# Substitutions in an antibody Fv against valine--tRNA ligase

The target is valine--tRNA ligase from Gammaproteobacteria.

Target sequence: MDGAELLIPMAGFIDKDAEIARLAKEMAKLDGEIAAIEGKLSNEGFVSRAPEAVVAKERDRLAACKEGKVKLQEQQATIAAL

Starting Fv, with each chain numbered sequentially: VH: EVQLVESGGGLVQPGGSLRLSCAASGFTFNNYDIHWVRQAPGKGLEWVAYIDPYAGYTSYADSVKGRFTISADTSKNTAYLQMNSLRAEDTAVYYCARGNWTLGGAIDYWGQGTLVTVSS VL: DIQMTQSPSSLSASVGDRVTITCRASQSDSYNLAWYQQKPGKAPKLLIYSADTLQSGVPSRFSGSRSGTDFTLTISSLQPEDFATYYCQQDYGLIFTFGQGTKVEIK

A model of the two together, with the target as the first chain:
């Protein structure tokens, strides 16, 4: 039990395999979300007929998902280097 | 497991109102769209309404515009169909259905349906 | 906007027959046509999406194709469990339209 530890554990205390698996699961969730948003944005009917604000919301969501995935990839690389 | 459970069907008089609910579970609600599709006894499928819960965008079949309102409460993973000014031709089993854009917007899961009967 | 004309409205066939069902769209700007199977008392089930892509878990005897605004569902060798009603469905600007259905009956 680590109580109120707010710091990332020292390298010798991190279960690398568990953290890599956790990050992979989170990235897979983002991949699913990215695929769904890209599917909608590739629909000519949606893009051409939905209100501009609605389309913009989906584009912003896609950008946020992609940015989140990049951050998770960076975290995974950091853990793997320990 | 993906589940869609409709409720709120029943008998109502012409001109009356009824609210259907669709409780969703087993998936990330905001990643998918929700449809209402109805089927009159012995008849084919008729699309009724659509909502993108994330963007809040809605669309309706001409036969129900101005009378029906689809909505969603993302905190409850639930979609609704408010039906006003009901007519006999609105009598049908109403299905809640999930739209999946990784499948080109096709409907990949359906609820069991709830019966709405509009009769004097 | 898009009108879906599905034909035939019904057909009779024997186990082992090749069955073809057609939907014709009034416009050709959407490739998001799907095919559904419905058995009595049950909700519909997705068979084909994006005109020609088989849904997971659906037998390979089912196939879909497109030629212009004509879309075809084919069952290469009809099985006893395939006696059902089939619907096409397409969207145009997030307005969705079902065909009228084709009832496939045992001969």
């Amino acid at each position: 039990m680590d109580g109120a530890e707010l710091l990332i554990p020292m390298a010798g205390f991190i279960d690398k395999d568990a953290e890599i698996a956790r990050l992979a699961k989170e990235m897979a969730k983002l991949d699913g979300e990215i695929a769904a948003i890209e599917g909608k944005l590739s629909n000519e009917g949606f893009v051409s007929r939905a209100p501009e604000a609605v389309v913009a919301k989906e584009r912003d969501r896609l950008a946020a998902c992609k940015e989140g995935k990049v951050k998770l990839q960076e975290q995974q690389a950091t853990i793997a280097a320990l | 497991e993906v589940q869609l459970v409709e409720s709120g069907g029943g008998l109502v008089q012409p001109g009356g109102s009824l609210r259907l609910s669709c409780a969703a579970s087993g998936f990330t609600f905001n990643n998918y769209d929700i449809h209402w599709v109805r089927q009159a006894p012995g008849k084919g499928l008729e699309w009724v309404a659509y909502i993108d819960p994330y963007a809040g965008y809605t669309s309706y079949a001409d036969s129900v515009k101005g009378r029906f309102t689809i909505s969603a409460d993302t905190s409850k993973n639930t979609a609704y169909l408010q039906m006003n000014s009901l007519r006999a031709e609105d009598t049908a089993v109403y299905y809640c259905a999930r739209g999946n854009w990784t499948l080109g917007g096709a409907i990949d899961y359906w609820g069991q349906g709830t019966l709405v009967t509009v009769s004097s | 906007d898009i009108q879906m004309t599905q034909s035939p409205s019904s057909l009779s066939a024997s186990v082992g027959d090749r069955v073809t069902i057609t939907c014709r769209a009034s416009q050709s700007d959407s490739y998001n046509l799907a095919w559904y199977q419905q058995k009595p008392g049950k909700a519909p089930k997705l068979l084909i999406y994006s005109a020609d892509t088989l849904q997971s878990g659906v037998p390979s005897r089912f196939s879909g194709s497109r030629s212009g605004t004509d879309f075809t569902l084919t069952i290469s060798s009809l099985q006893p469990e395939d006696f059902a009603t089939y619907y096409c469905q397409q969207d145009y600007g997030l307005i969705f339209t079902f065909g009228q259905g084709t009832k496939v009956e045992i001969k």

All structures and outcomes here come from computational prediction, and none is measured in an experiment.

## Step 1: heavy D52F/T102F

What happens when phenylalanine replaces an aspartate in CDR-H2 and a threonine in CDR-H3?

Result: Heavy D52F/T102F is predicted to be strongly deleterious relative to the starting design. Heavy D52 originally forms a salt bridge with target K40, while heavy T102 rests against target A35. Phenylalanine cannot pair with the lysine's charge and may be too bulky beside the alanine. The variant has no reliable binding geometry, so either explanation is an inference.

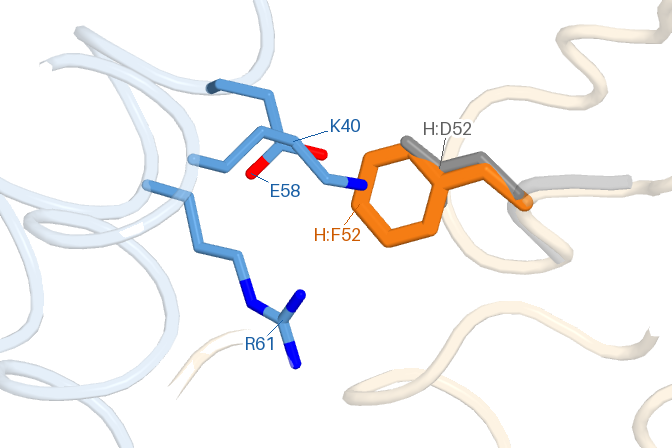
Heavy D52F overlaid on the earlier pose near target K40, E58 and R61, with the old side chain gray, the new one orange and target residues blue. Throughout, dashed lines are the polar contacts of just the one model drawn; a bond that most other predictions lack is treated as absent in the text.

## Step 2: heavy D52E/Y57I

How does CDR-H2 respond to a longer acid and a branched side chain in place of a ring?

Result: Heavy D52E/Y57I is predicted to be severely damaging, and the Fv cannot be placed with confidence. Glutamate keeps the charge that pairs with target K40, but its extra length may misalign it or bring it nearer the acidic target E58. Isoleucine may also cover target A50, P51 and V54 less well than heavy Y57 does.

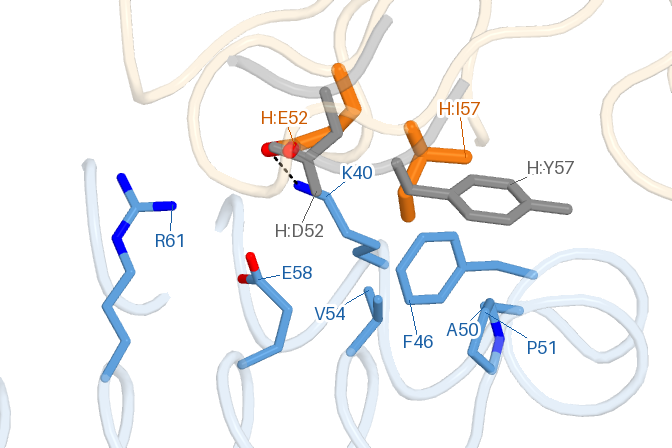
Heavy D52E/Y57I with target K40, A50, P51, V54 and E58.

## Step 3: heavy Y54W and light D29R

Do a larger ring in CDR-H2 and a charge reversal in CDR-L1 make a difference?

Result: Heavy Y54W with light D29R is predicted to be neutral, so the starting design stays. Tryptophan lies against target K57 and R61 as tyrosine does, and light residue 29 only grazes target E44 with either charge. Heavy Y50 gains a hydrogen bond to target K40 and light Y92 meets target G45, with no net benefit.

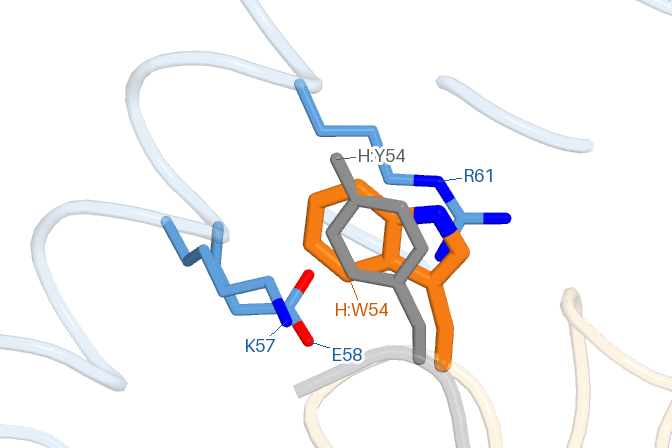
Heavy Y54W beside target K57, E58 and R61.

## Step 4: heavy W101E/T102F

What if CDR-H3 trades its tryptophan for an acid and gains a ring next door?

Result: Heavy W101E/T102F is predicted to be highly deleterious. Heavy W101 normally spreads over target G39, K40 and N43, where the glycine leaves room for a flat ring against the helix. Glutamate probably cannot replace that surface, even near a lysine, and phenylalanine may crowd target A35. The new contacts are too uncertain to check this.

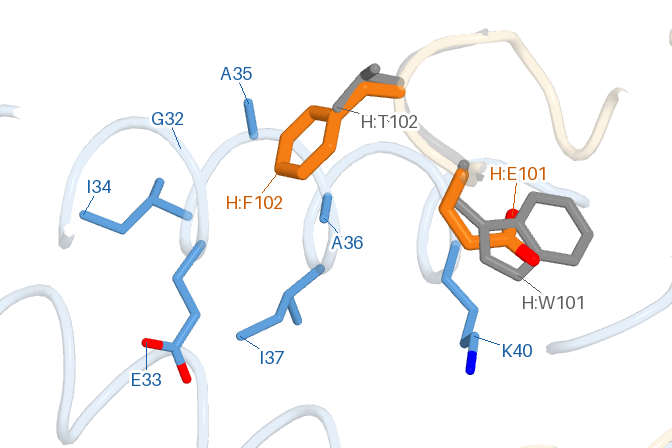
Heavy W101E/T102F overlaid on the earlier pose near target E33, A35, A36 and K40.

## Step 5: heavy Y57K and light Y92D

Can charged residues stand in for tyrosines in CDR-H2 and CDR-L3?

Result: Together, heavy Y57K and light Y92D are predicted to be very damaging, leaving no dependable model of the complex. Lysine likely suits the nonpolar target A50, P51 and V54 poorly. Light Y92 both lies against target R49 and hydrogen-bonds to it; aspartate could in principle pair with that arginine, but lacks the ring's reach and surface.

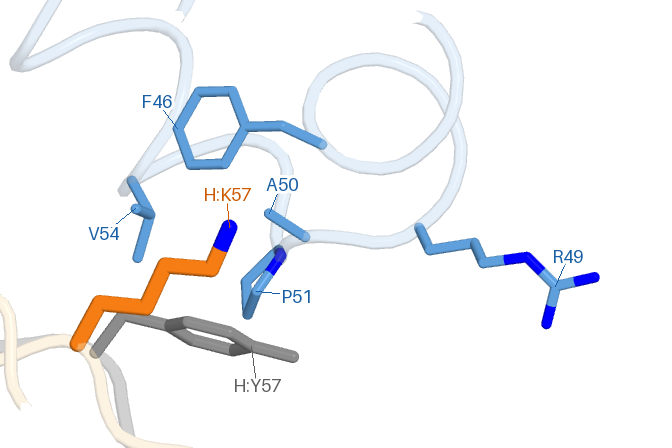
Heavy Y57K overlaid on the earlier pose near target F46, A50, P51 and V54.

## Step 6: heavy T102L/G105S

What comes of enlarging two small CDR-H3 residues?

Result: Heavy T102L/G105S is predicted to be strongly deleterious, and the binding mode becomes uncertain. Leucine may not fit where threonine meets target A35. Heavy G105 has no consistent target contact, so any effect of serine would presumably come through loop shape, since glycine permits backbone angles that other residues resist.

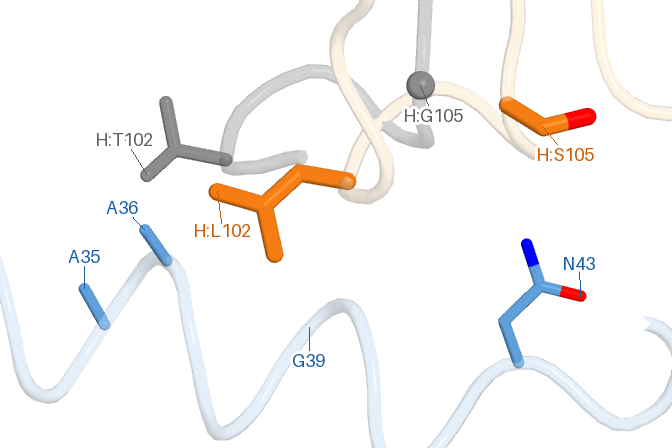
Heavy T102L/G105S with target A35, A36, G39 and N43.

## Step 7: light S30G/D91T

How does the design fare with a glycine in CDR-L1 and one less acid in CDR-L3?

Result: Light S30G/D91T is predicted to be beneficial and gives the best design so far. Before and after, light residue 30 makes no lasting contact and light residue 91 only brushes target N43. The gains are nearby: light Y92 now rests on target E44 and G45, and light G93 forms a backbone hydrogen bond with target N43. CDR-L3 may sit better against this target loop, though neither substitution can be credited alone.

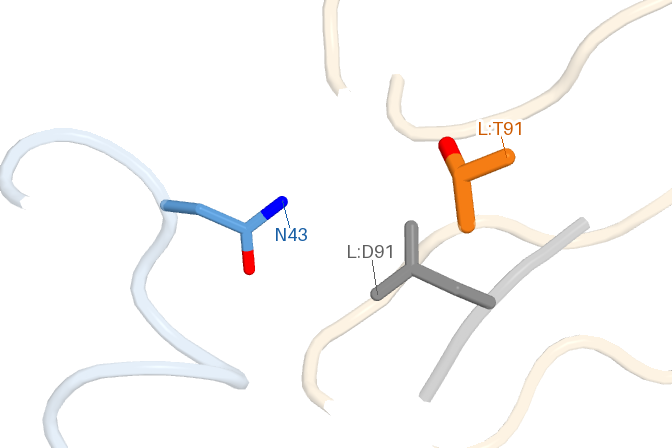
Light D91T beside target N43.

## Step 8: light L33D/G93P

What do an aspartate in CDR-L1 and a proline in CDR-L3 do?

Result: Light L33D/G93P is predicted to be tolerated, roughly matching the best design so far, and is not carried forward. At light position 93, proline exchanges the backbone hydrogen bond to target N43 for packing against target R49, perhaps an even trade. Light residue 33 has no regular contact with the target in either form.

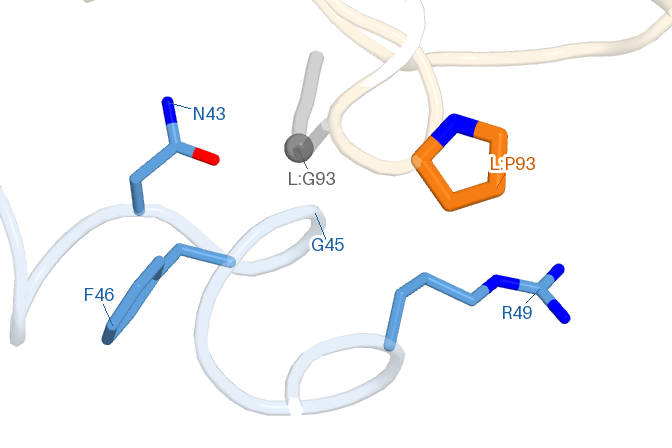
Light G93P with target N43, G45, F46 and R49.

## Step 9: heavy D52K/A55E

What follows from rearranging the charges in CDR-H2?

Result: Heavy D52K/A55E is predicted to be severely damaging, with no trustworthy placement of the Fv. Lysine puts a positive charge where heavy D52 pairs with target K40, which likely turns attraction into repulsion. Heavy A55 only skims target V54, K57 and E58, and a glutamate there does not rescue the pair.

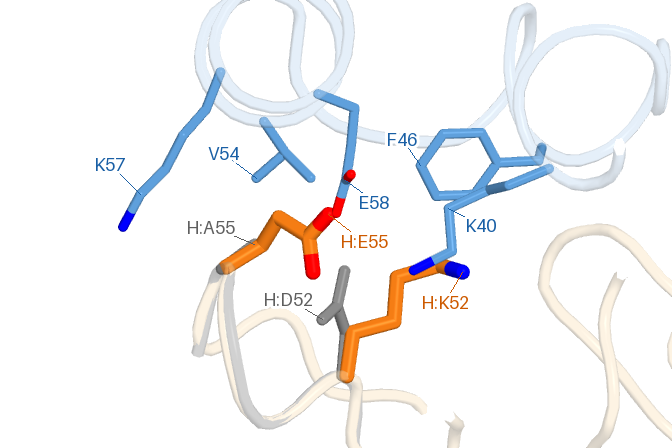
Heavy D52K/A55E overlaid on the earlier pose near target K40, V54, K57 and E58.

## Step 10: heavy Y50D/W101Q

Can polar side chains replace two aromatic ones around target K40?

Result: Heavy Y50D/W101Q is predicted to be highly deleterious. Heavy Y50 makes only marginal contact with target K40, whereas heavy W101 covers that part of the helix. Losing the tryptophan is a plausible cause, as in step 4, but the substitutions come together and the new geometry is unresolved.

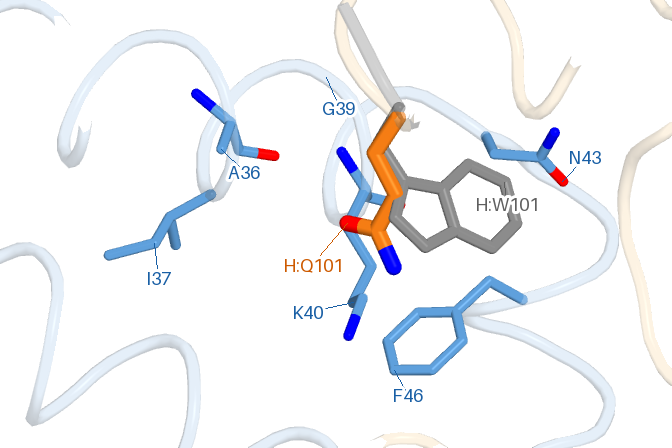
Heavy W101Q overlaid on the earlier pose near target G39, K40, N43 and F46.

## Step 11: heavy D52G and light Y92R

What is the effect of removing a CDR-H2 side chain while putting arginine in CDR-L3?

Result: Heavy D52G with light Y92R is predicted to be deleterious. Light R92 keeps the packing against target E44 and G45 and adds a salt bridge to that glutamate, but no longer lies against target R49. Glycine gives up the salt bridge from heavy D52 to target K40. The new charge pair apparently does not offset these losses.

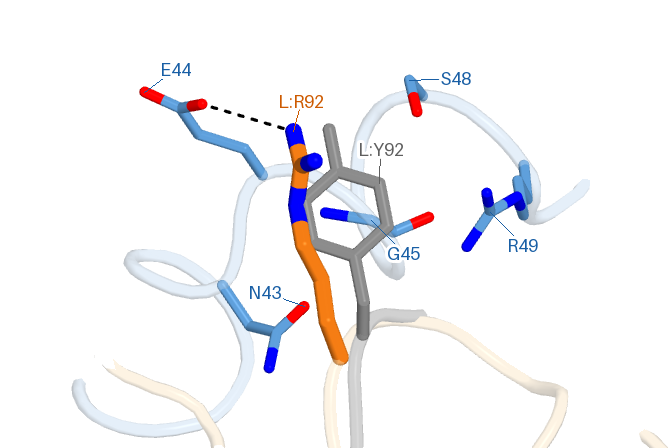
Light Y92R with target N43, E44, G45 and R49.

## Step 12: heavy N30E/T102S

How do an acid in CDR-H1 and a smaller side chain in CDR-H3 perform?

Result: Heavy N30E/T102S is predicted to be damaging. Heavy N30 makes a backbone hydrogen bond with target R61, whereas glutamate hardly reaches that arginine despite its opposite charge. Serine lacks threonine's methyl group, and packing against target A35 fades to faint contact with target A35 and A36. Both losses may contribute.

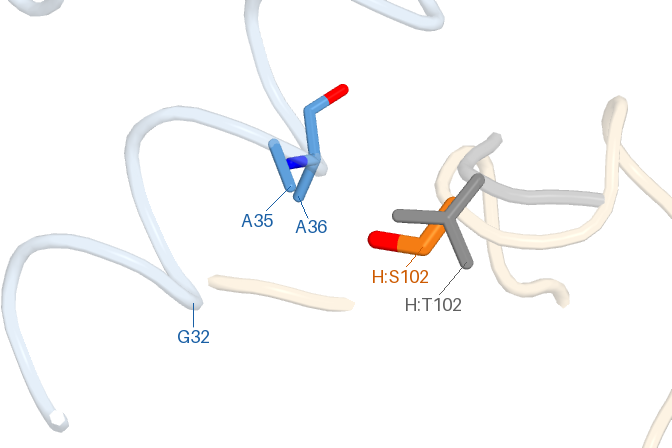
Heavy T102S beside target G32, A35 and A36.

## Step 13: heavy Y57L and light L94F

What happens when CDR-H2 loses an aromatic ring and CDR-L3 gains one?

Result: Heavy Y57L with light L94F is predicted to be advantageous, and both join the best design so far. Light F94 keeps leucine's contacts with target F46 and A50 and adds target R49. Heavy L57 holds target P51 but loses target V54. Elsewhere, heavy Y54 reaches target E58 and heavy W101 reaches target F46, while heavy D33 loses its salt bridge to target K40. The pair may fit this largely nonpolar patch better.

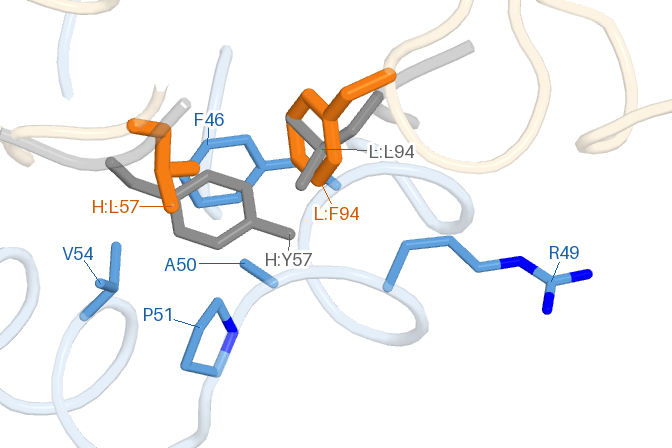
Heavy Y57L and light L94F with target F46, R49, A50, P51 and V54.

## Step 14: heavy W101S/T102L

Can bulk move from one CDR-H3 position to its neighbor?

Result: Heavy W101S/T102L is predicted to be strongly deleterious, and no credible binding mode emerges. Serine is probably too small to replace tryptophan across target K40, N43 and F46. Heavy T102 now sits only loosely by target A35, A36 and G39, yet the larger leucine does not compensate.

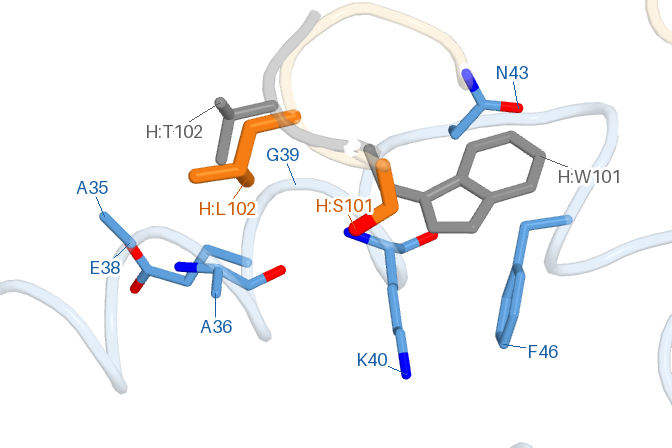
Heavy W101S/T102L overlaid on the earlier pose near target A35, G39, K40, N43 and F46.

## Step 15: light Y92M/G93R

How does CDR-L3 take two long, flexible side chains?

Result: Light Y92M/G93R is predicted to be damaging. In the best design so far, light Y92 lies along target R49 and hydrogen-bonds to it; methionine meets target G45 instead. Light R93 presses against target R49, which glycine only grazes, but brings two positive charges together. Repulsion and the lost tyrosine contacts are both plausible causes.

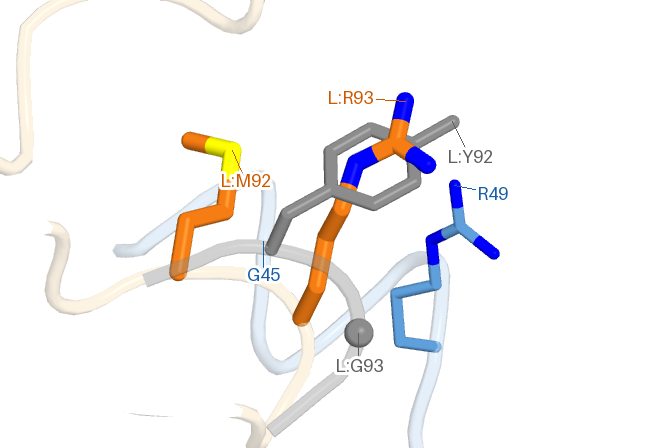
Light Y92M/G93R near target G45 and R49, with the old binder overlaid on the new pose.

## Step 16: heavy D33S/A55D

What if an aspartate leaves CDR-H1 and another appears in CDR-H2?

Result: Heavy D33S/A55D is predicted to be beneficial and is kept. Heavy D33 has only slight contact with target K40 by this stage, so serine probably sacrifices little by making no stable contact. Where alanine merely skims target V54 and E58, heavy D55 lies against both and forms a salt bridge with target K40. That gain may outweigh the like charge of target E58 and the loss of the contacts that heavy Y54 and W101 gain in step 13, though the two substitutions are not separated.

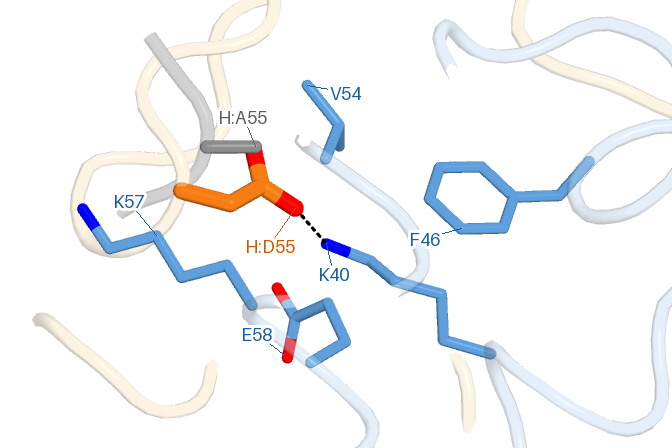
Heavy A55D with target K40, V54, K57 and E58.

## The final design

The best design overall carries heavy D33S/A55D/Y57L and light S30G/D91T/L94F. This combination is predicted to be strongly advantageous over the start, and its interface is modelled with confidence.

Final sequence: VH: EVQLVESGGGLVQPGGSLRLSCAASGFTFNNYSIHWVRQAPGKGLEWVAYIDPYDGLTSYADSVKGRFTISADTSKNTAYLQMNSLRAEDTAVYYCARGNWTLGGAIDYWGQGTLVTVSS VL: DIQMTQSPSSLSASVGDRVTITCRASQSDGYNLAWYQQKPGKAPKLLIYSADTLQSGVPSRFSGSRSGTDFTLTISSLQPEDFATYYCQQTYGFIFTFGQGTKVEIK

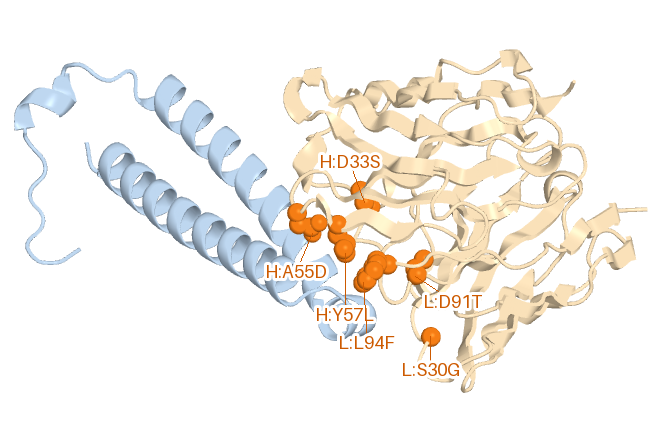
The final complex, with the target pale blue, the binder pale orange and side chains that differ from the start as orange spheres.

## What this target wants from a binder

The predictions favor short acids at heavy positions 52 and 55, both paired with target K40, and tryptophan at heavy 101 across target G39, K40 and N43. Threonine at heavy 102 suits target A35 and A36. Heavy N30 and N31 hydrogen-bond to target R61, while an aromatic ring at heavy 54, either tyrosine or tryptophan, lies along target K57 and R61.

Around target F46, the models favor nonpolar side chains: leucine at heavy 57 together with phenylalanine at light 94. Light Y92 covers target E44, G45 and R49, flanked by the small, uncharged light T91 and G93, which make backbone hydrogen bonds with target N43.

Because the substitutions come in pairs, preferences at single positions remain inferences. With that limit, the predictions argue against replacing heavy D52, even with glutamate, exchanging heavy W101 for a smaller polar residue, resizing heavy T102, giving up the ring of light Y92, or placing a positive charge at heavy 57 or light 93.